Researcher: The target is Coactosin-like protein: MATKIDKEACRAAYNLVRDDGSAVIWVTFRYDGATIVPGDQGADYQHFIQQCTDDVRLFAFVRFTTGDAMSKRSKFALITWIGEDVSGLQRAKTGTDKTLVKEVVQNFAKEFVISDRKELEEDFIRSELKKAGGANYDAQSE

The starting minibinder is: LILTDEEYEDFQDLYEDYKRAMEQESEIIHEWVEEFLQKALQDIRDLLRYARNLTPEKRRFFEEMEKLVIRVIEYARQ

This is the structural model for those sequences.
Amino acid sequence: MATKIDKEACRAAYNLVRDDGSAVIWVTFRYDGATIVPGDQGADYQHFIQQCTDDVRLFAFVRFTTGDAMSKRSKFALITWIGEDVSGLQRAKTGTDKTLVKEVVQNFAKEFVISDRKELEEDFIRSELKKAGGANYDAQSE
Amino acid sequence: LILTDEEYEDFQDLYEDYKRAMEQESEIIHEWVEEFLQKALQDIRDLLRYARNLTPEKRRFFEEMEKLVIRVIEYARQ
């Protein structure tokens, strides 16, 4: 009834993406009934976008690596995807359920709440992460 | 318009979340998306107006929930 989260499993998925040595750069957290559990994972950002369909709500933790071979940096995003066909009730519940996900997903540069697939495009997300700051940011703010 | 038992339970859970957040004056409310709150409010109003299976108990619940969601929206805007 009340939304729950499998903290142990979800934390393991979070840690996998957090590990710069891991090939996995994204994981999703999906609803299995009233429980949030790990969903899919991968190394291909486009595969993640394919999970974000109009009838789905999910959370995702994603690693974006920038820089060159000598100076790589990683930034992380928490993405809440809520498809256009998801009901108003489920949208509202997803918005409050973010609190449960944030108990597990604690460190990220920026969070996004997205219903428009154009806002999932990698270049858009990278641009927004750059605006949030970081060592590998542009010099314009200085 | 028919309210399912699962939907009613979901609304009850959401009510408790909103009530708790408002009682604590939680900063998380400002992170909630107003568009989602407005859609939830409209869903509640549609149930009160058009649902054919509301018992008196459920009607009272949704009347209280409508008031609470209005307060949440107003607080979120601050």
């Amino acid at each position: 009834m009340a939304t729950k989260i499998d903290k142990e499993a979800c934390r393991a998925a979070y840690n996998l993406v957090r590990d710069d040595g891991s090939a996995v750069i994204w994981v999703t957290f999906r609803y299995d009934g009233a429980t949030i559990v790990p969903g899919d994972q991968g190394a291909d950002y486009q595969h993640f976008i394919q999970q974000c369909t109009d009838d789905v709500r999910l959370f995702a933790f994603v690693r974006f690596t920038t820089g060159d071979a000598m100076s790589k940096r990683s930034k992380f995003a928490l993405i809440t995807w809520i498809g256009e066909d998801v009901s108003g009730l489920q949208r509202a519940k997803t918005g409050t359920d973010k609190t449960l996900v944030k108990e597990v997903v604690q460190n990220f540069a920026k969070e996004f709440v997205i219903s428009d697939r154009k806002e999932l495009e990698e270049d858009f997300i990278r641009s927004e992460l750059k605006k949030a700051g970081g060592a590998n940011y542009d010099a314009q703010s200085e | 318009l028919i309210l399912t038992d699962e939907e009613y339970e979901d609304f009850q859970d959401l009510y408790e979340d909103y009530k708790r957040a408002m009682e604590q004056e939680s900063e998380i409310i400002h992170e909630w998306v107003e568009e989602f709150l407005q859609k939830a409010l409209q869903d509640i109003r549609d149930l009160l107006r058009y649902a054919r299976n509301l018992t008196p108990e459920k009607r009272r619940f949704f009347e209280e929930m409508e008031k609470l969601v209005i307060r949440v929206i107003e607080y979120a805007r601050q």

Modeller: All structures and binding effects here are computed predictions, not laboratory measurements.

Researcher: Is Y18->K, in the binder's first helix, predicted to strengthen its hold on the target?

Modeller: No, predicted binding gets weaker. Y18 rests against the target's T96, and with lysine there the binder cannot be placed reliably. A flexible, charged chain may be a poor substitute for a broad aromatic ring. The starting design remains our template, the best design so far, on which the next candidate is built.

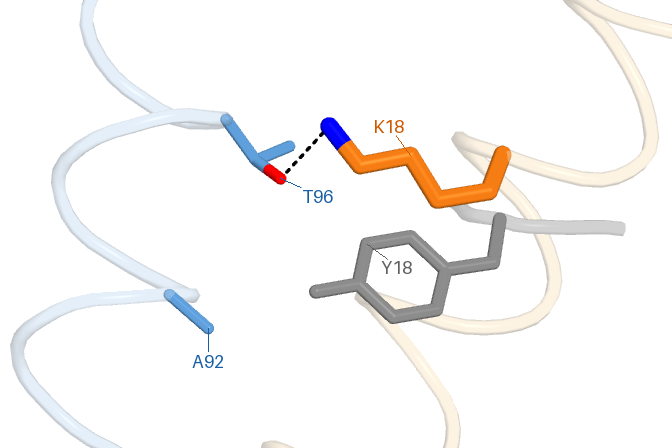
Y18->K beside target A92 and T96, with the old side chain gray, the new one orange and target residues blue. Only one of the repeated predictions is pictured each time, with dashes for its possible hydrogen bonds; the description keeps to bonds found in a majority of the models.

Researcher: Evaluate L14->P with D17->Q, both in the first helix: better binder, worse binder, or equivalent?

Modeller: A worse binder, by prediction. In the template, L14 lies against target A92 and K93, and D17 sits near the similarly charged target D97. The candidate has no dependable bound arrangement. Proline may disrupt the helix, but its effect cannot be separated from glutamine's. Neither change is kept.

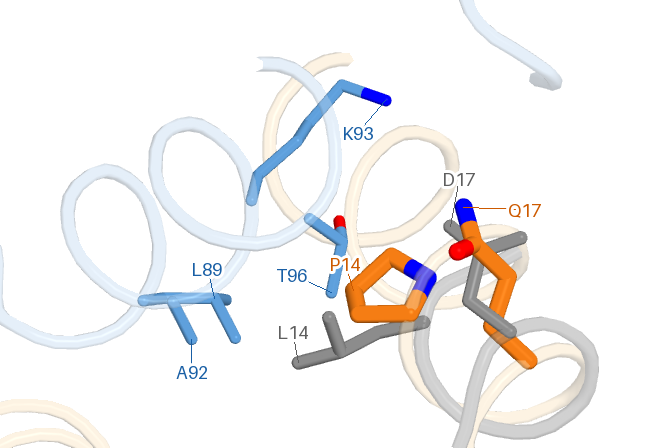
L14->P and D17->Q with target L89, A92, K93 and T96.

Researcher: Suppose K39->N were present in the third helix. Would we expect a poorer binder?

Modeller: No, it is predicted to be about as good as before. Lysine leans on target G88, while asparagine only grazes target G88 and R91. That suggests the lysine's packing contributes little here. The template keeps K39.

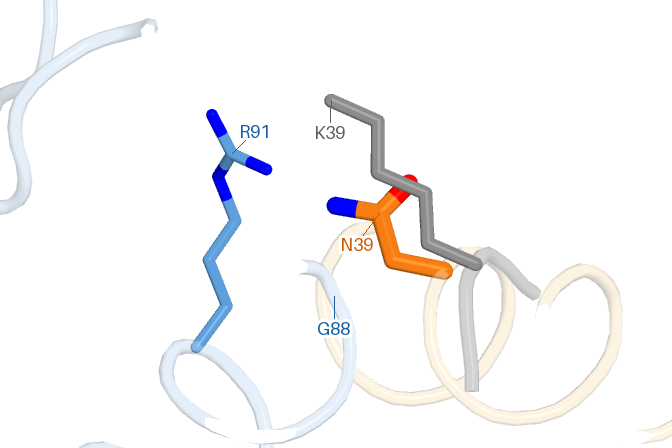
K39->N near target G88 and R91.

Researcher: Would D17->K count as an affinity-maturing change in the predictions?

Modeller: Yes, predicted affinity rises greatly. Aspartate puts a negative charge beside target D97, whereas lysine brings a positive one and lightly touches target T96 and D97. Relief of repulsion is the likely explanation. Other contacts shift too: binder D10 gains a salt bridge to target K93 and binder W32 reaches target G95, although binder D13, L14 and I28 lose some packing. This candidate becomes the template.

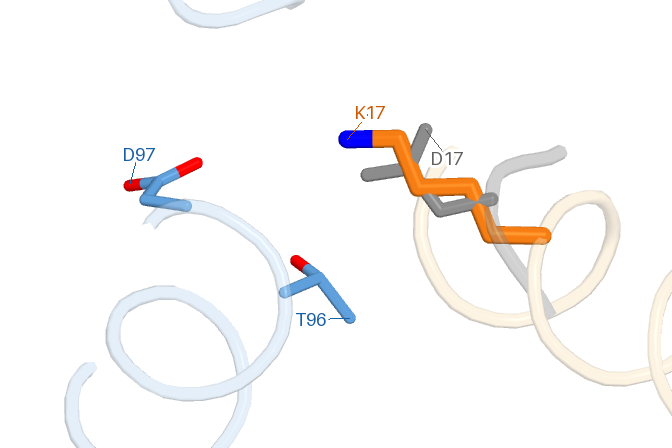
D17->K with target T96 and D97.

Researcher: Does K17->N together with Y18->Q strengthen the modelled hold?

Modeller: No, modelled binding gets much weaker. N17 still brushes target T96 but no longer reaches D97, and Q18 makes no lasting contact where tyrosine lay against target T96. The salt bridge from binder D10 to target K93 also goes. Losing the positive charge and losing the ring could both matter. The template keeps K17 and Y18.

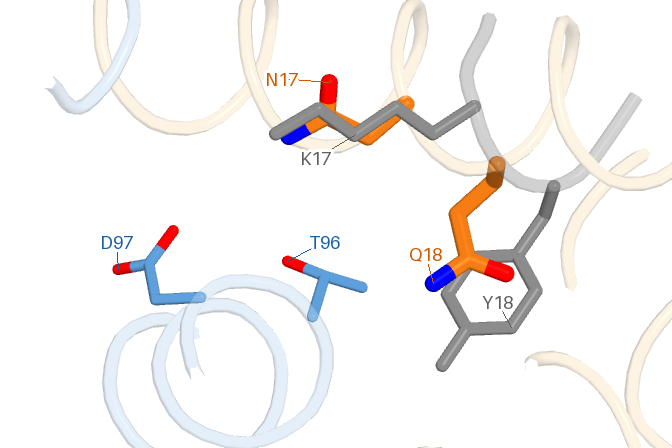
K17->N and Y18->Q beside target T96 and D97.

Researcher: How does F36->R in the third helix compare: better, worse, or equivalent?

Modeller: A far worse binder is predicted. F36 sits against target I82, R91, G95 and V113, and with arginine no reliable complex emerges. One plausible reason is that it brings a long, positively charged side chain up to the target's own positive R91. The template is unchanged.

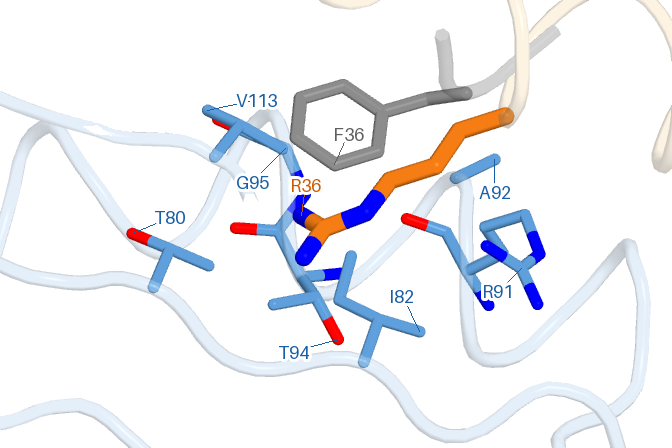
F36->R laid onto the template's pose, with target T80, I82, R91, A92, T94, G95 and V113.

Researcher: Suppose I28->E in the second helix came with F36->D. Would the binder be predicted to become poorer?

Modeller: No, a much better one is predicted. I28 only skims target T99, whereas E28 hydrogen-bonds to it. D36 gives up the ring's wider packing but stays against target R91 and forms a salt bridge with it. Elsewhere, binder E9 gains a backbone hydrogen bond to target M1, and binder D10 trades its bridge to target K93 for a hydrogen bond to Q90. Both new acids appear to suit their polar partners, but neither can take the credit alone. Both join K17 in the new template.

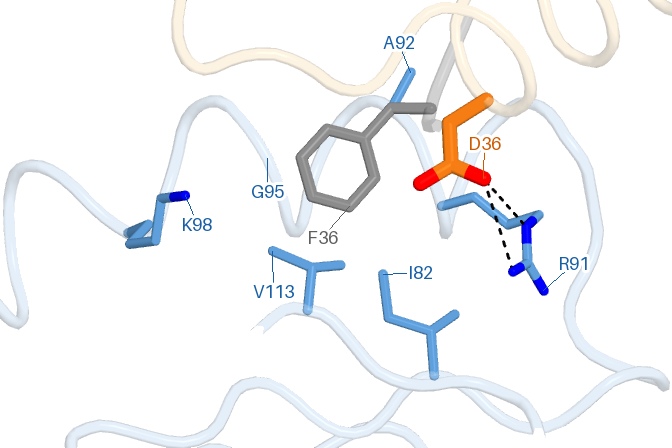
F36->D among target I82, R91, A92, G95, K98 and V113.

Researcher: Would K39->F with D43->E, both in the third helix, be expected to mature affinity?

Modeller: No, they sharply erode predicted affinity. F39 lies against target R91, removing a pairing of like charges. However, D43 hydrogen-bonds to the backbone of target G88 and L89, and the longer E43 keeps only the bond to L89. Binder V33 and D36 also lose their packing against target V113 and R91, respectively. Short aspartate may fit the start of that target helix better, or the ring may crowd its neighbours. Neither change is carried forward.

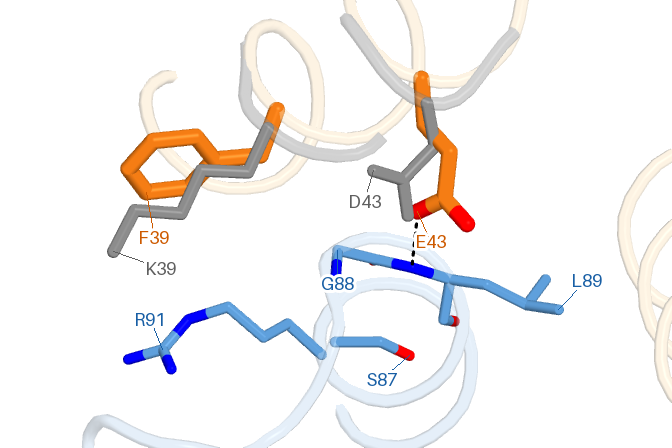
D43->E and K39->F with target S87, G88, L89 and R91.

Researcher: Does K17->M, paired with E31->L in the second helix, tighten predicted binding?

Modeller: No, computed binding weakens. M17 preserves the packing on target T96 but loses the salt bridge that K17 makes to target D97 in this template. L31 scarcely reaches target K102, with which E31 forms another bridge. Hydrophobic side chains seem unable to make up for these charge pairs, though the share of each is unknown. The template stands.

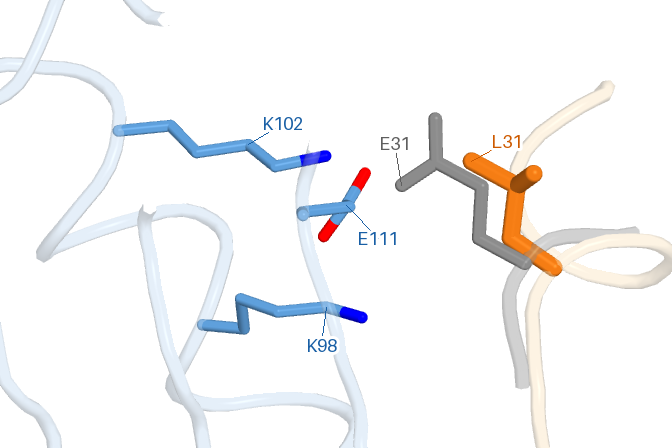
E31->L near target K98, K102 and E111.

Researcher: Evaluate F11->L in the first helix: better, worse, or equivalent?

Modeller: Worse, in the prediction. Both side chains touch target L89, but with leucine, binder E7 and D10 lose their packing there and D10 loses its hydrogen bond to target Q90. New contacts, including binder A40 against target L89, apparently do not compensate. The larger ring may help seat this stretch of helix, and F11 stays.

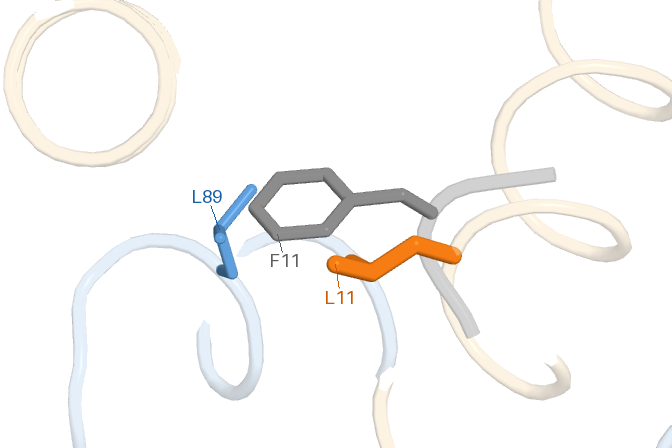
F11->L beside target L89.

Researcher: Suppose the binder carried E9->P, in the first helix, and E28->A. Would you expect a poorer binder?

Modeller: No, it is modelled as about equally good. P9 keeps the backbone-to-backbone hydrogen bond with target M1 and adds packing against it, while A28 loses the hydrogen bond to target T99. Either that bond matters little or the proline's contact offsets its loss. The template retains E9 and E28.

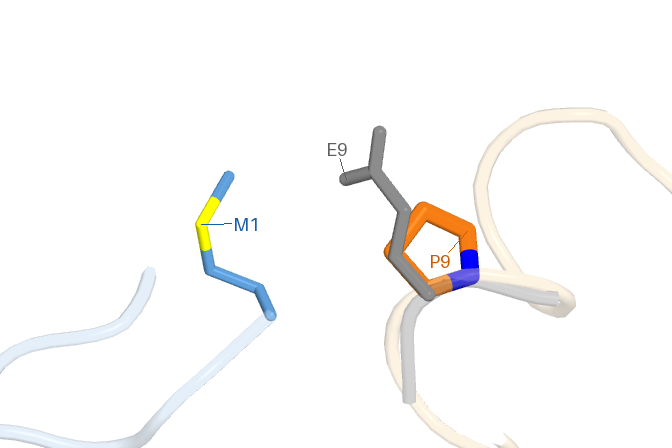
E9->P next to target M1.

Researcher: Would D13->Q in the first helix, with E28->D, mature the computed affinity?

Modeller: No, computed affinity falls steeply. D13 nestles against target M1 and A2 and forms a salt bridge with K93, while Q13 retains only the M1 contact. The shorter D28 merely grazes target T99, and binder E9 loses its backbone pairing with target M1. Binder D10 picks up a bridge to target K93, but that seems insufficient. Both changes are dropped.

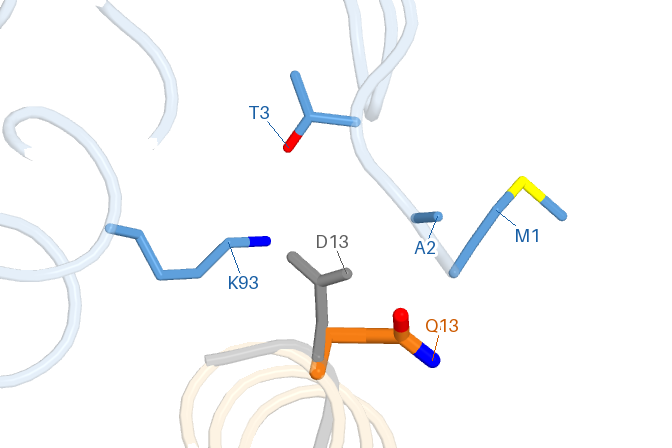
D13->Q with target M1, A2, T3 and K93.

Researcher: Does D10->N in the first helix, alongside E31->V, strengthen the predicted hold?

Modeller: No, predicted binding is far weaker. N10 still lies against target L89 and K93, but its hydrogen bond moves from target Q90 to the backbone of M1. V31 loses the salt bridge to target K102 and only brushes E111. Both candidates lacking that bridge fare worse, which hints that it matters, although each carries a second change. The template stays as it is.

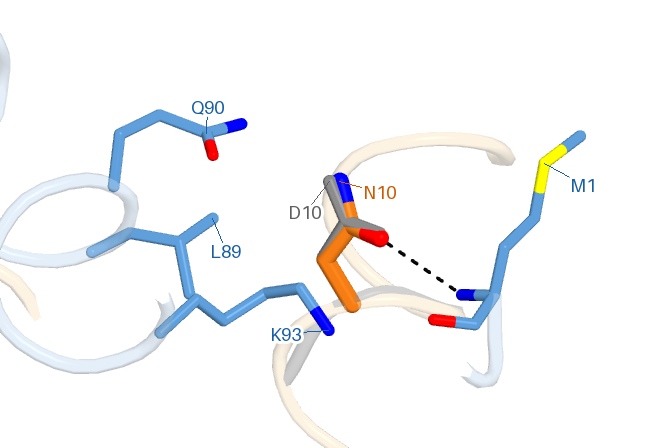
D10->N with target M1, L89, Q90 and K93.

Researcher: Take D13->N by itself: better binder, worse binder, or equivalent?

Modeller: A worse binder, as modelled. Asparagine hydrogen-bonds to the backbone of target M1 but gives up aspartate's packing and its salt bridge to target K93. The two side chains are nearly the same size, so the negative charge is probably useful here, even with target D97 nearby. D13 is retained.

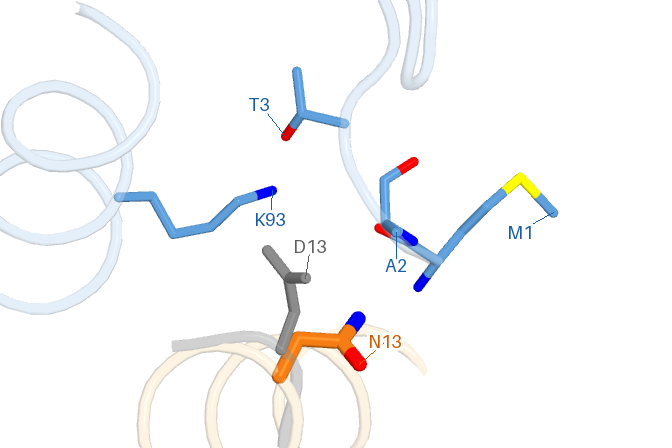
D13->N beside target M1, A2, T3 and K93.

Researcher: Suppose E7->Q and L14->K were both present in the first helix. Would the modelled binder be poorer?

Modeller: Yes, a much poorer one is predicted. In the template, E7 touches target L89, and L14 fits against target A92, K93 and T96. The candidate has no trustworthy placement on the target. A likely difficulty is burying a positive charge beside target K93 where leucine offers a nonpolar surface, though this pair alone cannot establish that. Neither change is kept.

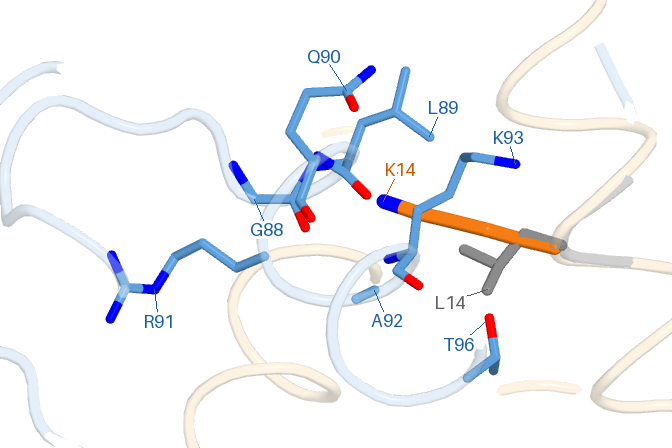
L14->K laid onto the template's pose, with target G88, L89, Q90, R91, A92, K93 and T96.

Researcher: Would E7->K be considered affinity-maturing, going by the predictions?

Modeller: No, predicted affinity stays flat. Lysine rests on target L89 as glutamate does, probably through the hydrocarbon portion both side chains have. Tolerance of a full charge reversal here points toward L14->K as the main problem in the previous candidate. The template keeps E7.

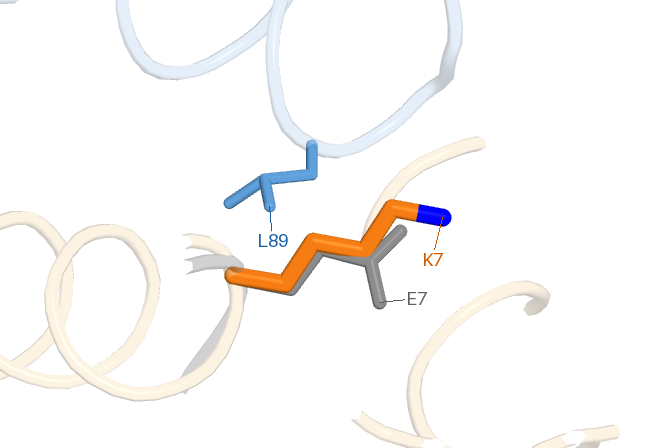
E7->K beside target L89.

Researcher: Does W32->D, in the loop between the binder's second and third helices, strengthen computed binding?

Modeller: No, computed binding gets much weaker. Tryptophan covers target G95 and T96, while aspartate finds no stable contact. Binder K17 also loses its packing on target T96, E28 its hydrogen bond to target T99, and E31 its bridge to target K102. Glycine leaves room for a broad ring to lie against the target helix, which may steady the surrounding contacts. W32 stays.

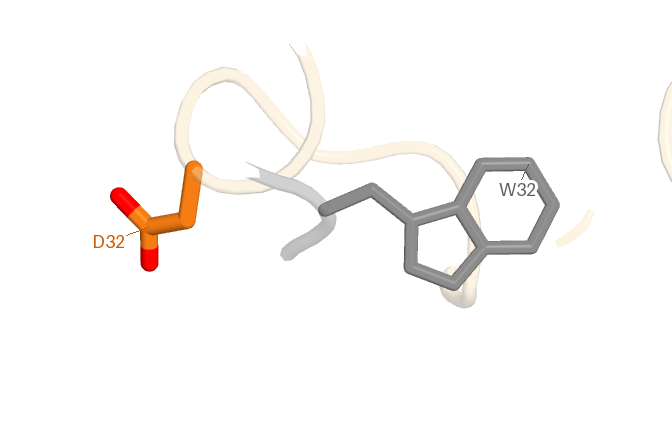
W32->D with the template binder laid onto the new pose and no target residues drawn.

Researcher: Which design is best overall?

Modeller: The template carrying D17->K, I28->E and F36->D. It is predicted to bind far better than the starting design, and its interface is modelled with confidence.

Its sequence is: LILTDEEYEDFQDLYEKYKRAMEQESEEIHEWVEEDLQKALQDIRDLLRYARNLTPEKRRFFEEMEKLVIRVIEYARQ

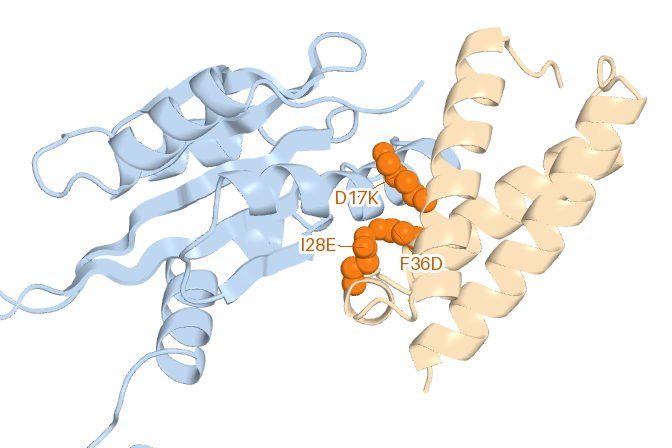
The whole final complex, with the target pale blue, the binder pale orange and side chains that differ from the start as orange spheres.

Researcher: What does this target want from a binder?

Modeller: The predictions favor nonpolar packing along the target helix that runs from G88 to K102. On the binder, that means an aromatic F11 against target L89, a hydrophobic L14 against target A92, K93 and T96, and the large rings of Y18 and W32 around target T96, with W32 also covering G95.

Around that core, they favor complementary charges. The clearest case is lysine at binder position 17, facing target D97. Acids at binder positions 13, 31 and 36 meet target K93, K102 and R91, respectively, while binder D10 hydrogen-bonds to target Q90 and binder D43 to the backbone of target G88 and L89. Of those acids, only D13 is supported by a single change. Binder E28 reaches target T99, but its own contribution is uncertain.

Binder positions 7, 9 and 39 tolerate some variation. The predictions argue against shrinking the core rings, putting proline or lysine at binder position 14, neutralizing the salt-bridging residues, or facing target D97 with an acid at binder position 17 or target R91 with arginine at binder position 36.